# Binding a mixed surface on a MaoC-like domain

How does a small protein grip a surface built largely from loops, where exposed proline, phenylalanine and isoleucine lie among lysines? Nonpolar side chains need cover, while charged groups and backbone amides need water or a polar partner. This is the problem that our target, a MaoC-like domain-containing protein from Pseudomonadota, poses to a 92-residue minibinder. All structures and binding effects here are computed, not measured.

Target sequence: MPLVPVADLKSYIGKELGHSEWLTIDQNRINQFAECTGDHQFIHVDPEKAAKTPFGTTIAHGFLSLSLIPVLMEQIALAPEGLKMAVNYGLDSLRFIQPVKVNSRVRVSASVMDVTEKNPGQWLLKAKVTLEIEGQAKPAYIAESLSLYFV

Starting binder: SENIANFNKEELLAYLKELRKRFRSFREFVKEDPEFTRREKRELRKLLDKFEKKLDKIEKSVKKAGEGEVPKYISQVQDMMEDFYREYQNIR

Predicted complex (target, then binder):
């Protein structure tokens, strides 16, 4: 996670942050998410039934894919020097576009949309976050992610 | 699983045949499986009617297409599956 002086945070508005490393979404990870959330719909956890659908295989839960933002964004996200605490503040928008089929590789790419000092020492960073699927032109989702940093 | 981005015409036509087989298989699965509610069966049937018709139109166009046009139809198939995924989520 690159650290920048607080005074420089706003200079990143409009800039690309790059992309994370690839992460494979295997069936074991999908099954663990199903167990954790209770969402055992056959399309996620039953390869035989899923093979009968137009998707042809199991797919990850949309929210499993969304839940990867913290771990993948950690590789590329800006943070202010002197950071004391960071909070996932929320999302302004989220649109699921493509399913993530089992054993796909995904990564995030992001750009800085806005930087605002909400209160002294409290910085709100808005990023456009795209979850890319290896080999596909369209992403799994596009989100506008909000991070609140306390310095 | 199935990256179609670089398919030629023959590969795309073979994929469309497989995709039609999956749509037909899913229609039978929805009809017979007790895990679907009556409302879900009705809505999925309408969804499948819509997308099988779209698939038919794309396949007809690909059969007439030259190899230079194939990337355009690959994009149309990908867009169709994106729309199917979105509408399926609204039912389930």
């Amino acid at each position: 996670m690159p650290l920048v002086p607080v005074a420089d945070l706003k200079s990143y508005i409009g800039k690309e942050l790059g992309h994370s490393e690839w992460l494979t979404i295997d069936q074991n990870r999908i099954n663990q998410f199903a167990e954790c959330t209770g969402d055992h719909q056959f399309i996620h956890v039953d390869p035989e039934k899923a093979a009968k659908t137009p998707f042809g295989t199991t797919i990850a839960h949309g929210f499993l894919s969304l839940s990867l933002i913290p771990v993948l964004m950690e590789q590329i996200a800006l943070a202010p020097e002197g950071l004391k605490m960071a909070v996932n503040y929320g999302l302004d928008s989220l649109r699921f576009i493509q399913p993530v089929k089992v054993n796909s590789r995904v990564r995030v790419s992001a750009s800085v949309m806005d930087v605002t000092e909400k209160n002294p020492g409290q910085w709100l960073l808005k990023a456009k976050v795209t979850l890319e699927i290896e080999g596909q032109a369209k992403p799994a989702y596009i989100a506008e992610s909000l991070s609140l940093y306390f310095v | 699983s199935e990256n179609i981005a670089n398919f030629n015409k023959e590969e795309l036509l073979a994929y469309l045949k497989e995709l039609r087989k999956r749509f037909r298989s899913f229609r039978e699965f929805v009809k017979e499986d007790p895990e679907f509610t009556r409302r879900e069966k009705r809505e999925l049937r309408k969804l499948l009617d819509k997308f099988e018709k779209k698939l038919d139109k794309i396949e007809k166009s690909v059969k007439k297409a030259g190899e230079g046009e194939v990337p355009k139809y690959i994009s149309q198939v990908q867009d169709m599956m994106e729309d199917f995924y979105r509408e399926y989520q609204n039912i389930r």

The binder's first helix lies against target K52, T53 and P54 and reaches target F42 and K49. Its third helix meets target F55, I97 to P99, and K138, while its N-terminal loop touches target K101 and G135.

Each variant makes several swaps in the template, meaning the best design so far, so explanations are inferences. Target residues are always labelled as such; all others belong to the binder.

## The first helix and the target's proline loop

Predicted binding under E2->K/R22->Q/F23->L/E35->D is impaired. Reversing the charge at position 2 removes a salt bridge to target K101. R22 lies against target P54 and G56, whereas Q22 only grazes that loop, and F26 loses its backbone hydrogen bond to target K52. L23 and D35 keep their predecessors' contacts, making the first two swaps likelier causes.

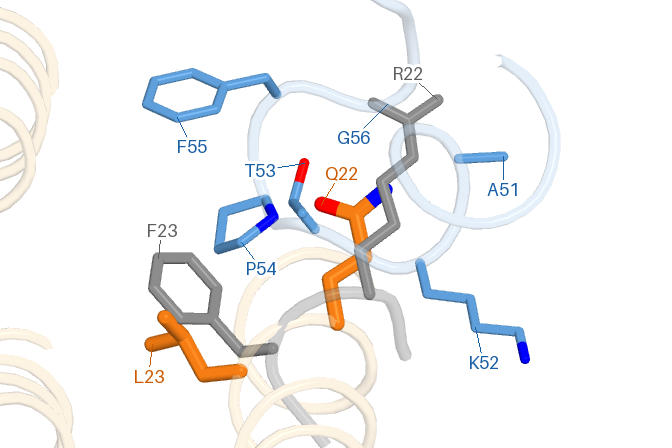
R22->Q/F23->L near target K52, P54 and G56, with old side chains gray, new ones orange and target residues blue. In every panel, a dashed line is a polar contact in that particular model; the description keeps to bonds found in a majority of the models.

R22->L/F26->W/F29->D/F36->L leaves the modelled hold on the target much looser than the template's. L22 and W26 still meet target P54, but D29 gives up the ring's packing against target F42 and K49, and L36, in the following loop, loses target F42 too. Removing this aromatic cover is a plausible cost, although W26 now reaches target F42.

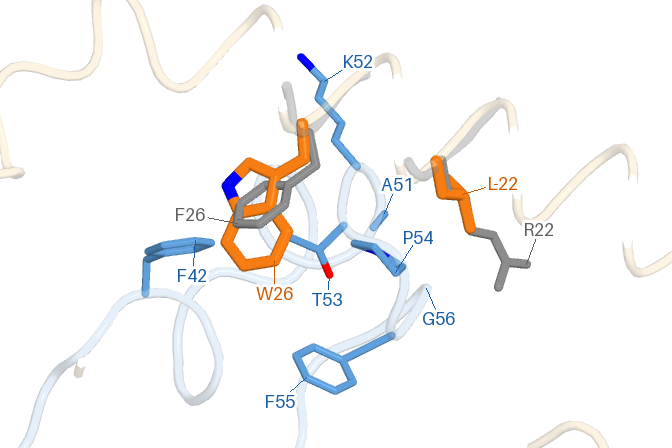
R22->L/F26->W beside target F42, T53 and P54.

Here's what L19->Y/F26->Y/R92->K does: it sharply lowers predicted affinity. Both tyrosines still touch target P54, and the terminal K92 rests on target Q41. However, position 26 loses its backbone bond, R22 leaves target G56, and M81 leaves target P54. The larger side chains may disturb the fit around the proline.

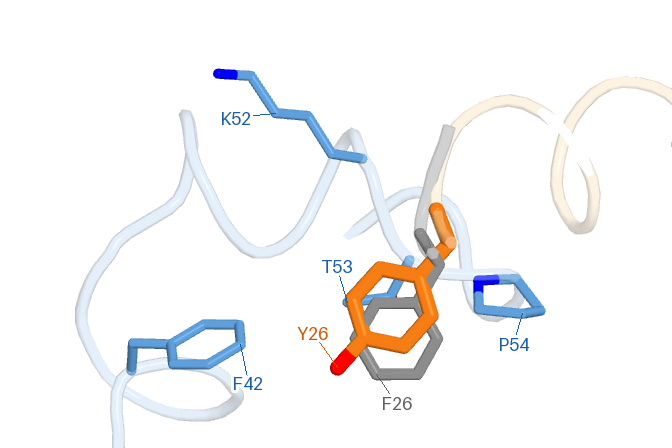
F26->Y with target F42, K52, T53 and P54.

The expectation is that R22->L/S25->E/F26->L/Y85->H greatly weakens binding. No reliable bound arrangement emerges, so new contacts cannot be read. In the template, F26 covers target T53 and P54, while Y85 spans target F55, I59 and I97 to P99. Shrinking both side chains may undermine two helices' footing at once.

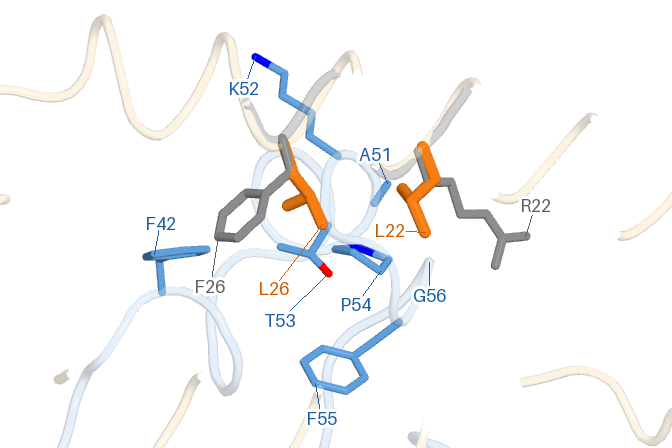
R22->L/F26->L, laid onto the template's pose, near target K52 to G56.

## The flanking lysines and nearby backbone

Computed binding under N3->S/D33->Q/D79->W is impaired. S3 lacks the asparagine's hydrogen bond to the backbone of target G135. Replacing D33 and D79 removes salt bridges to target K49 and K138, respectively, and the neutral newcomers hardly reach those lysines. Polar contacts at the rim seem to be surrendered for little in return.

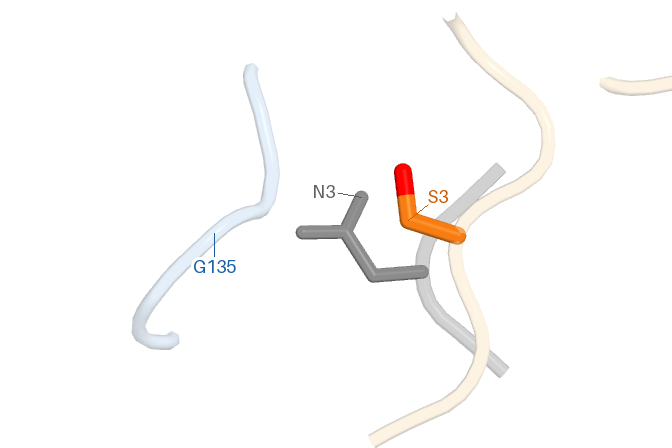
N3->S next to target G135.

R22->W/F29->Q/E82->V leaves the predicted grip far looser. W22 keeps target P54 but loses target G56, Q29 hydrogen-bonds to the backbone of target K49 and K52, and V82 touches target K138 without the former salt bridge. The binder shifts, pulling E2 and N3 from their partners. New hydrogen bonds need not repay losses elsewhere.

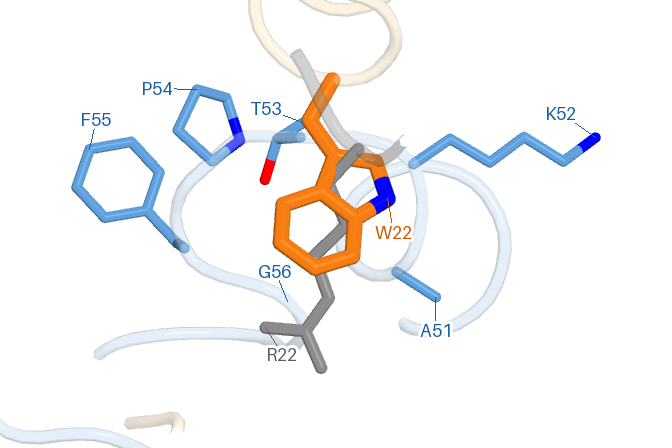
R22->W alongside target T53, P54 and G56.

Here's what F23->M/E35->I/E82->S does: it raises predicted affinity. M23 still rests on target P54, and I35 trades a salt bridge with target K49 for a light touch on target F42. On the third helix, S82 gives up the bridge to target K138 and hydrogen-bonds to the backbone of target I97, where a short hydroxyl may fit better than a long carboxylate. This variant becomes the template.

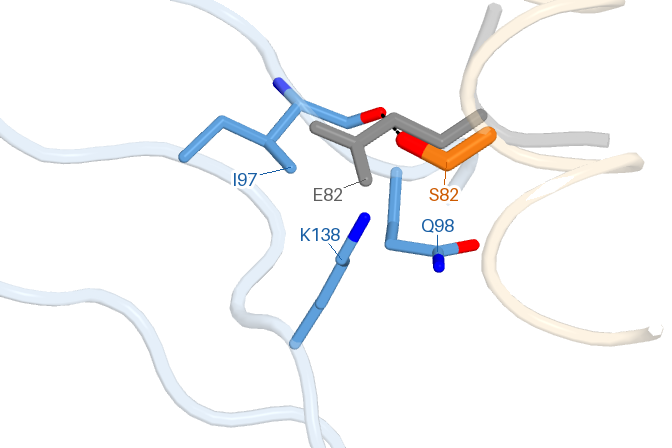
E82->S with target I97, Q98 and K138.

## Around the target's phenylalanines

E2->M/M23->Q/F84->E/R92->H is expected to weaken binding severely. The variant cannot be placed on the target with any certainty. In the template, E2 pairs with target K101, M23 touches target P54, and F84 covers target P54 and F55. Burying a carboxylate in place of that ring would probably be costly.

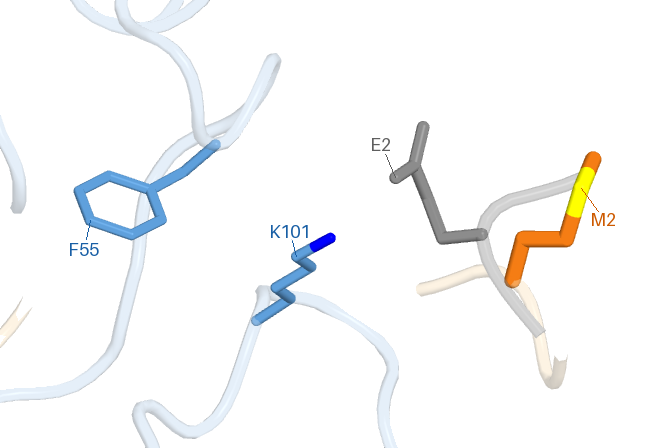
E2->M with target F55 and K101.

Modelled binding under Q78->E/D79->E/Y85->M/Y88->M is strongly impaired. M85 retains target F55, I59 and P99 but loses target I97 and Q98, and M88 only skims target F55, which the tyrosine covers. E78 reaches target K138, yet position 79 no longer forms a salt bridge there. Flexible methionines seem poor substitutes for these broad rings.

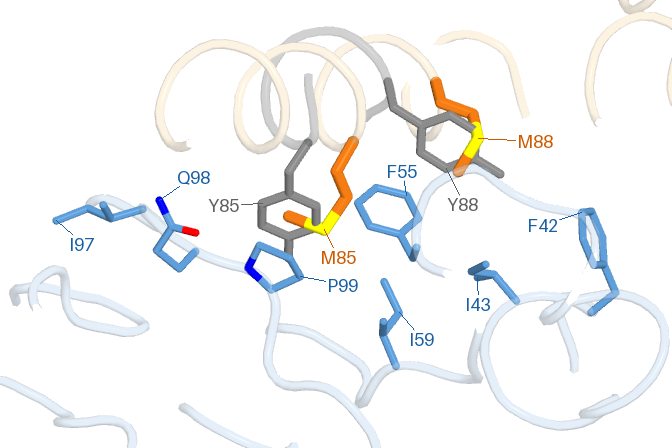
Y85->M/Y88->M among target F55, I59, I97 and P99.

F26->L/F36->Y/F84->W/Y88->L leaves the computed hold much looser. L26 gains target F42 but loses target T53 and the backbone bond to target K52. Y36 retains little contact with target F42, and W84 leaves target P54, though it and L88 still meet target F55. Shape appears to matter here as well as hydrophobicity.

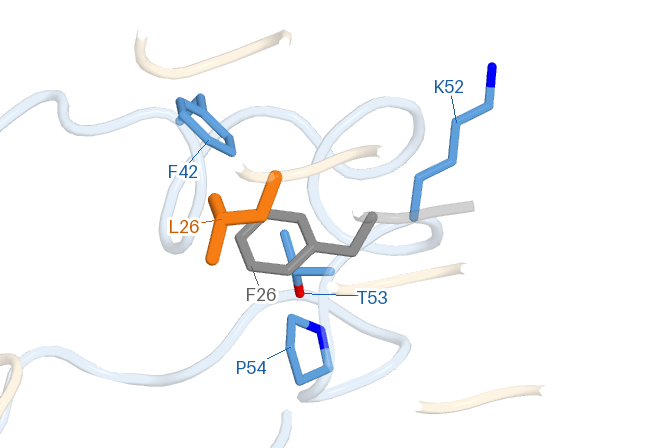
F26->L near target F42, T53 and P54.

Here's what M23->F/S25->N/S82->M does: it lowers expected affinity. Contacts at positions 23 and 25 scarcely change. M82 lies against target I97, Q98 and K138, but the serine's hydrogen bond disappears and Y85 loses target I97. The longer side chain may compete with its aromatic neighbour.

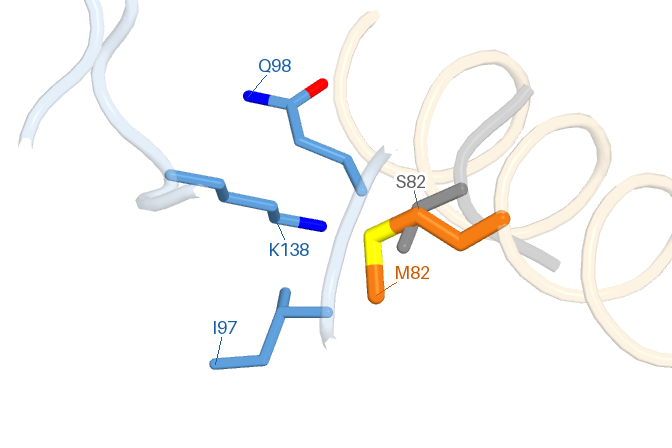
S82->M beside target I97, Q98 and K138.

The prediction is that N3->Y/R22->K/Y88->D greatly weakens binding. Y3 stays on target G135. K22 still touches target P54, but lacks the arginine's hydrogen bond to that backbone and its contact with target G56. D88 largely abandons target F55, an unpromising partner for a carboxylate, and E2 loses its salt bridge. Any of these losses could contribute.

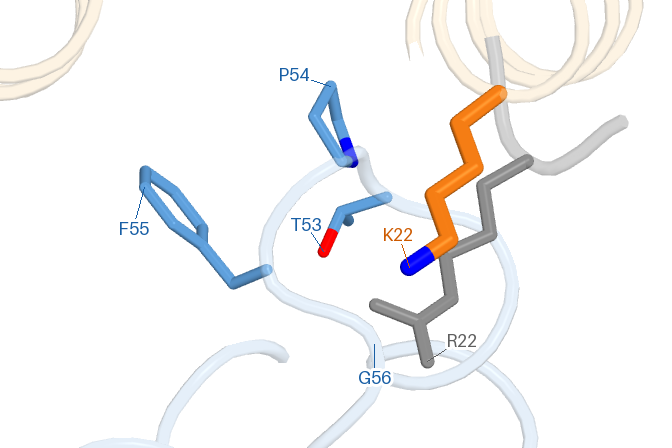
R22->K along target T53 to G56.

## The target's glycine loop and the wider interface

Predicted binding under A5->I/S25->N/Q78->E is roughly preserved. Positions 5 and 78 previously only brush the target. Now I5 bonds backbone to backbone with target G135, and E78 hydrogen-bonds with target Q98, A137 and K138, while N25 remains peripheral. Meanwhile Y85 loses target I97 and Y88 loses target F55, so gains and losses may cancel. The template stays unchanged.

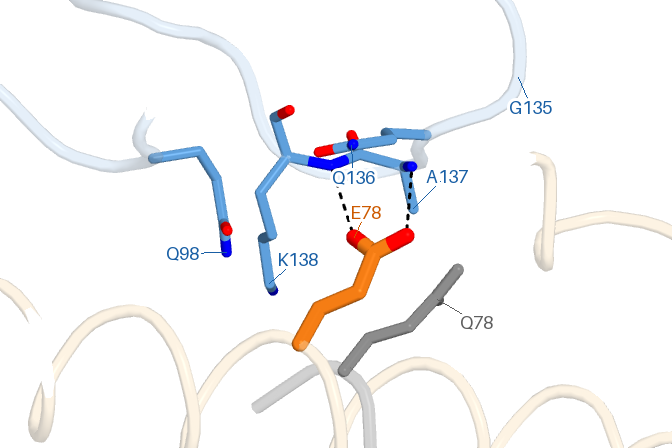
Q78->E near target Q98 and G135 to K138.

A5->I/M23->I/S75->Y leaves the modelled hold tighter. I5 settles against target G135, and Y75 reaches target A137, where serine makes no lasting contact. Q78 also engages target Q136 and A137. Larger side chains plausibly cover this loop better. I23 loses target P54, so that contact appears dispensable. All three swaps enter the template.

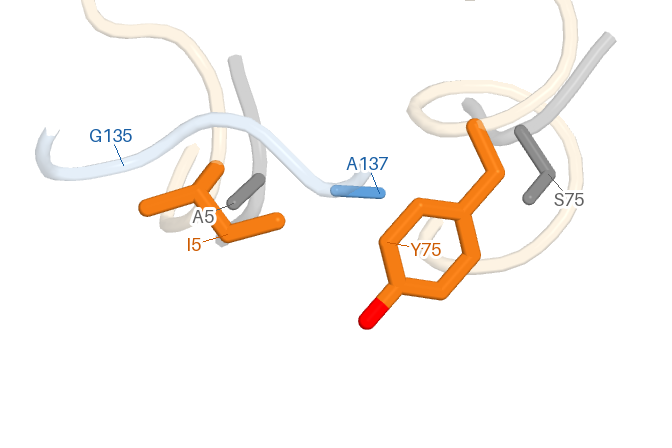
A5->I/S75->Y with target G135 and A137.

Here's what I35->E/Q78->E/S82->M does: it steeply lowers computed affinity. E35 restores the salt bridge to target K49, but E78 keeps target A137 while losing target G135 and Q136. M82 again exchanges the hydrogen bond to target I97 for packing. Since E78 is tolerated in an earlier combination, suspicion falls more on M82, although it is never tested alone.

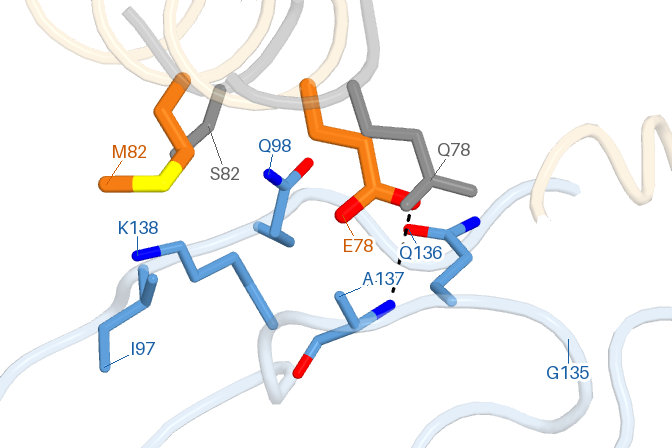
Q78->E/S82->M between target I97, Q98 and G135 to K138.

N3->Q/S25->T/F26->K is expected to weaken binding drastically, and it yields no dependable pose. N3 and S25 are marginal contacts in the template, whereas F26 sits on target T53 and P54. Replacing that ring with a flexible, charged chain is the likeliest problem.

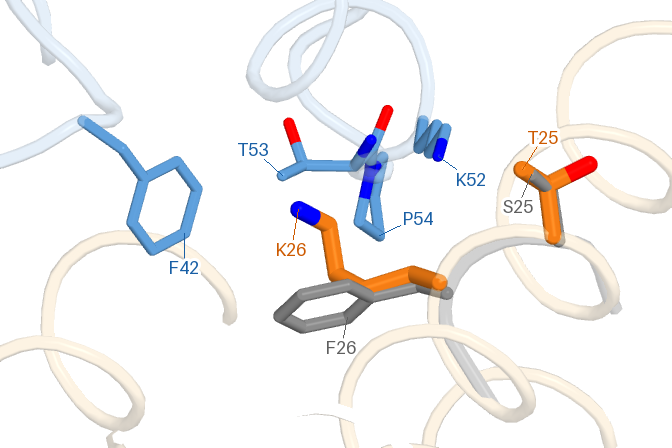
S25->T/F26->K, laid onto the template's pose, by target F42 and K52 to P54.

Predicted binding under N3->L/I5->S/F26->L is heavily impaired. L3 now rests on target G135, and S5 replaces packing there with a hydrogen bond. L26 keeps target T53 and P54 without the backbone bond to target K52. R22 also loses its hydrogen bond and Y75 leaves target A137, suggesting a disturbance that spreads across the interface.

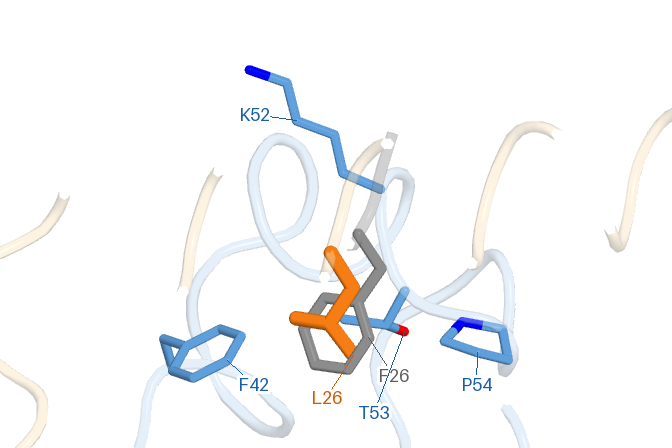
F26->L against target K52, T53 and P54.

S25->N/F51->M/Y88->W/R92->M leaves the predicted hold tighter. Where tyrosine meets only target F55, W88 also covers target F42 and I43 and hydrogen-bonds to target Q41. An indole, with its broad face and NH donor, seems well suited here. M51, on the second helix, reaches target P54 as the phenylalanine does not, while M81 leaves it. N25 and M92 remain marginal, and I4 and I5 gain backbone bonds to target G135. These swaps are kept.

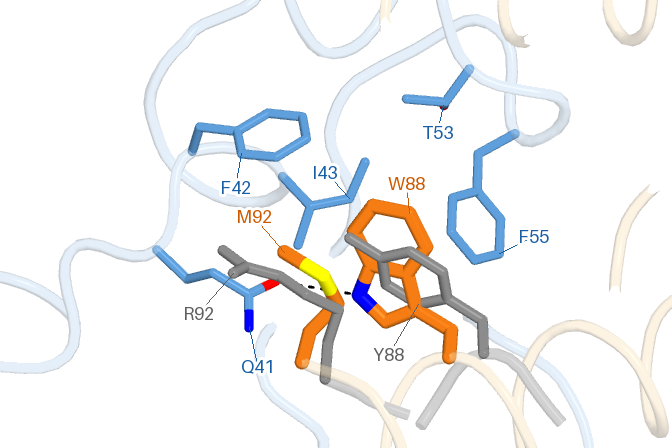
Y88->W/R92->M with target Q41, F42, I43 and F55.

## What this surface asks of a binder

That last variant is the best overall. It carries A5->I/F23->I/S25->N/E35->I/F51->M/S75->Y/E82->S/Y88->W/R92->M and is predicted to bind far better than the start, with a confidently modelled interface.

Final binder: SENIINFNKEELLAYLKELRKRIRNFREFVKEDPIFTRREKRELRKLLDKMEKKLDKIEKSVKKAGEGEVPKYIYQVQDMMSDFYREWQNIM

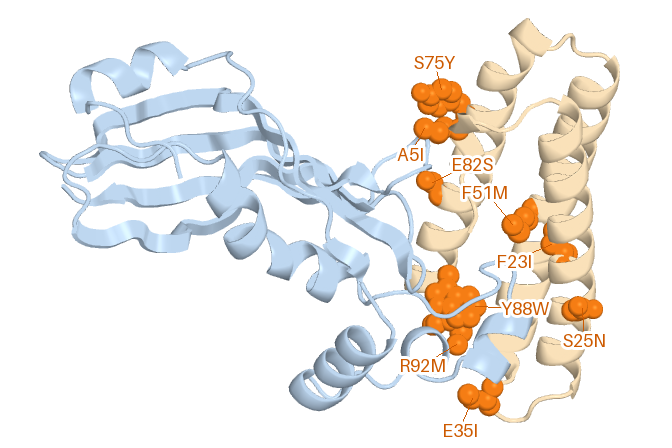
The final complex, with the target pale blue, the binder pale orange and side chains that differ from the start as orange spheres.

The predictions favor an aromatic centre: F26 and F84 around target P54, Y85 between target F55 and P99, F29 and F36 on target F42, and tryptophan at 88 spanning both target phenylalanines. Every variant replacing F26 fares much worse, even with another aromatic, though always alongside other swaps. Its backbone bond is absent from the final design, so the ring's fit may matter more.

Around that centre, they favor polar groups that reach target backbone: arginine at 22, glutamine at 78 and a small serine at 82. Isoleucine at 5 and tyrosine at 75 cover target G135 and A137. The acidic E2, D33 and D79 pair with target K101, K49 and K138, whereas the salt bridges from positions 35 and 82 appear expendable.

The predictions argue against charged or smaller residues at the central aromatic positions, methionine at 82, and added contacts at the edge that cost cover over the target's proline and phenylalanines.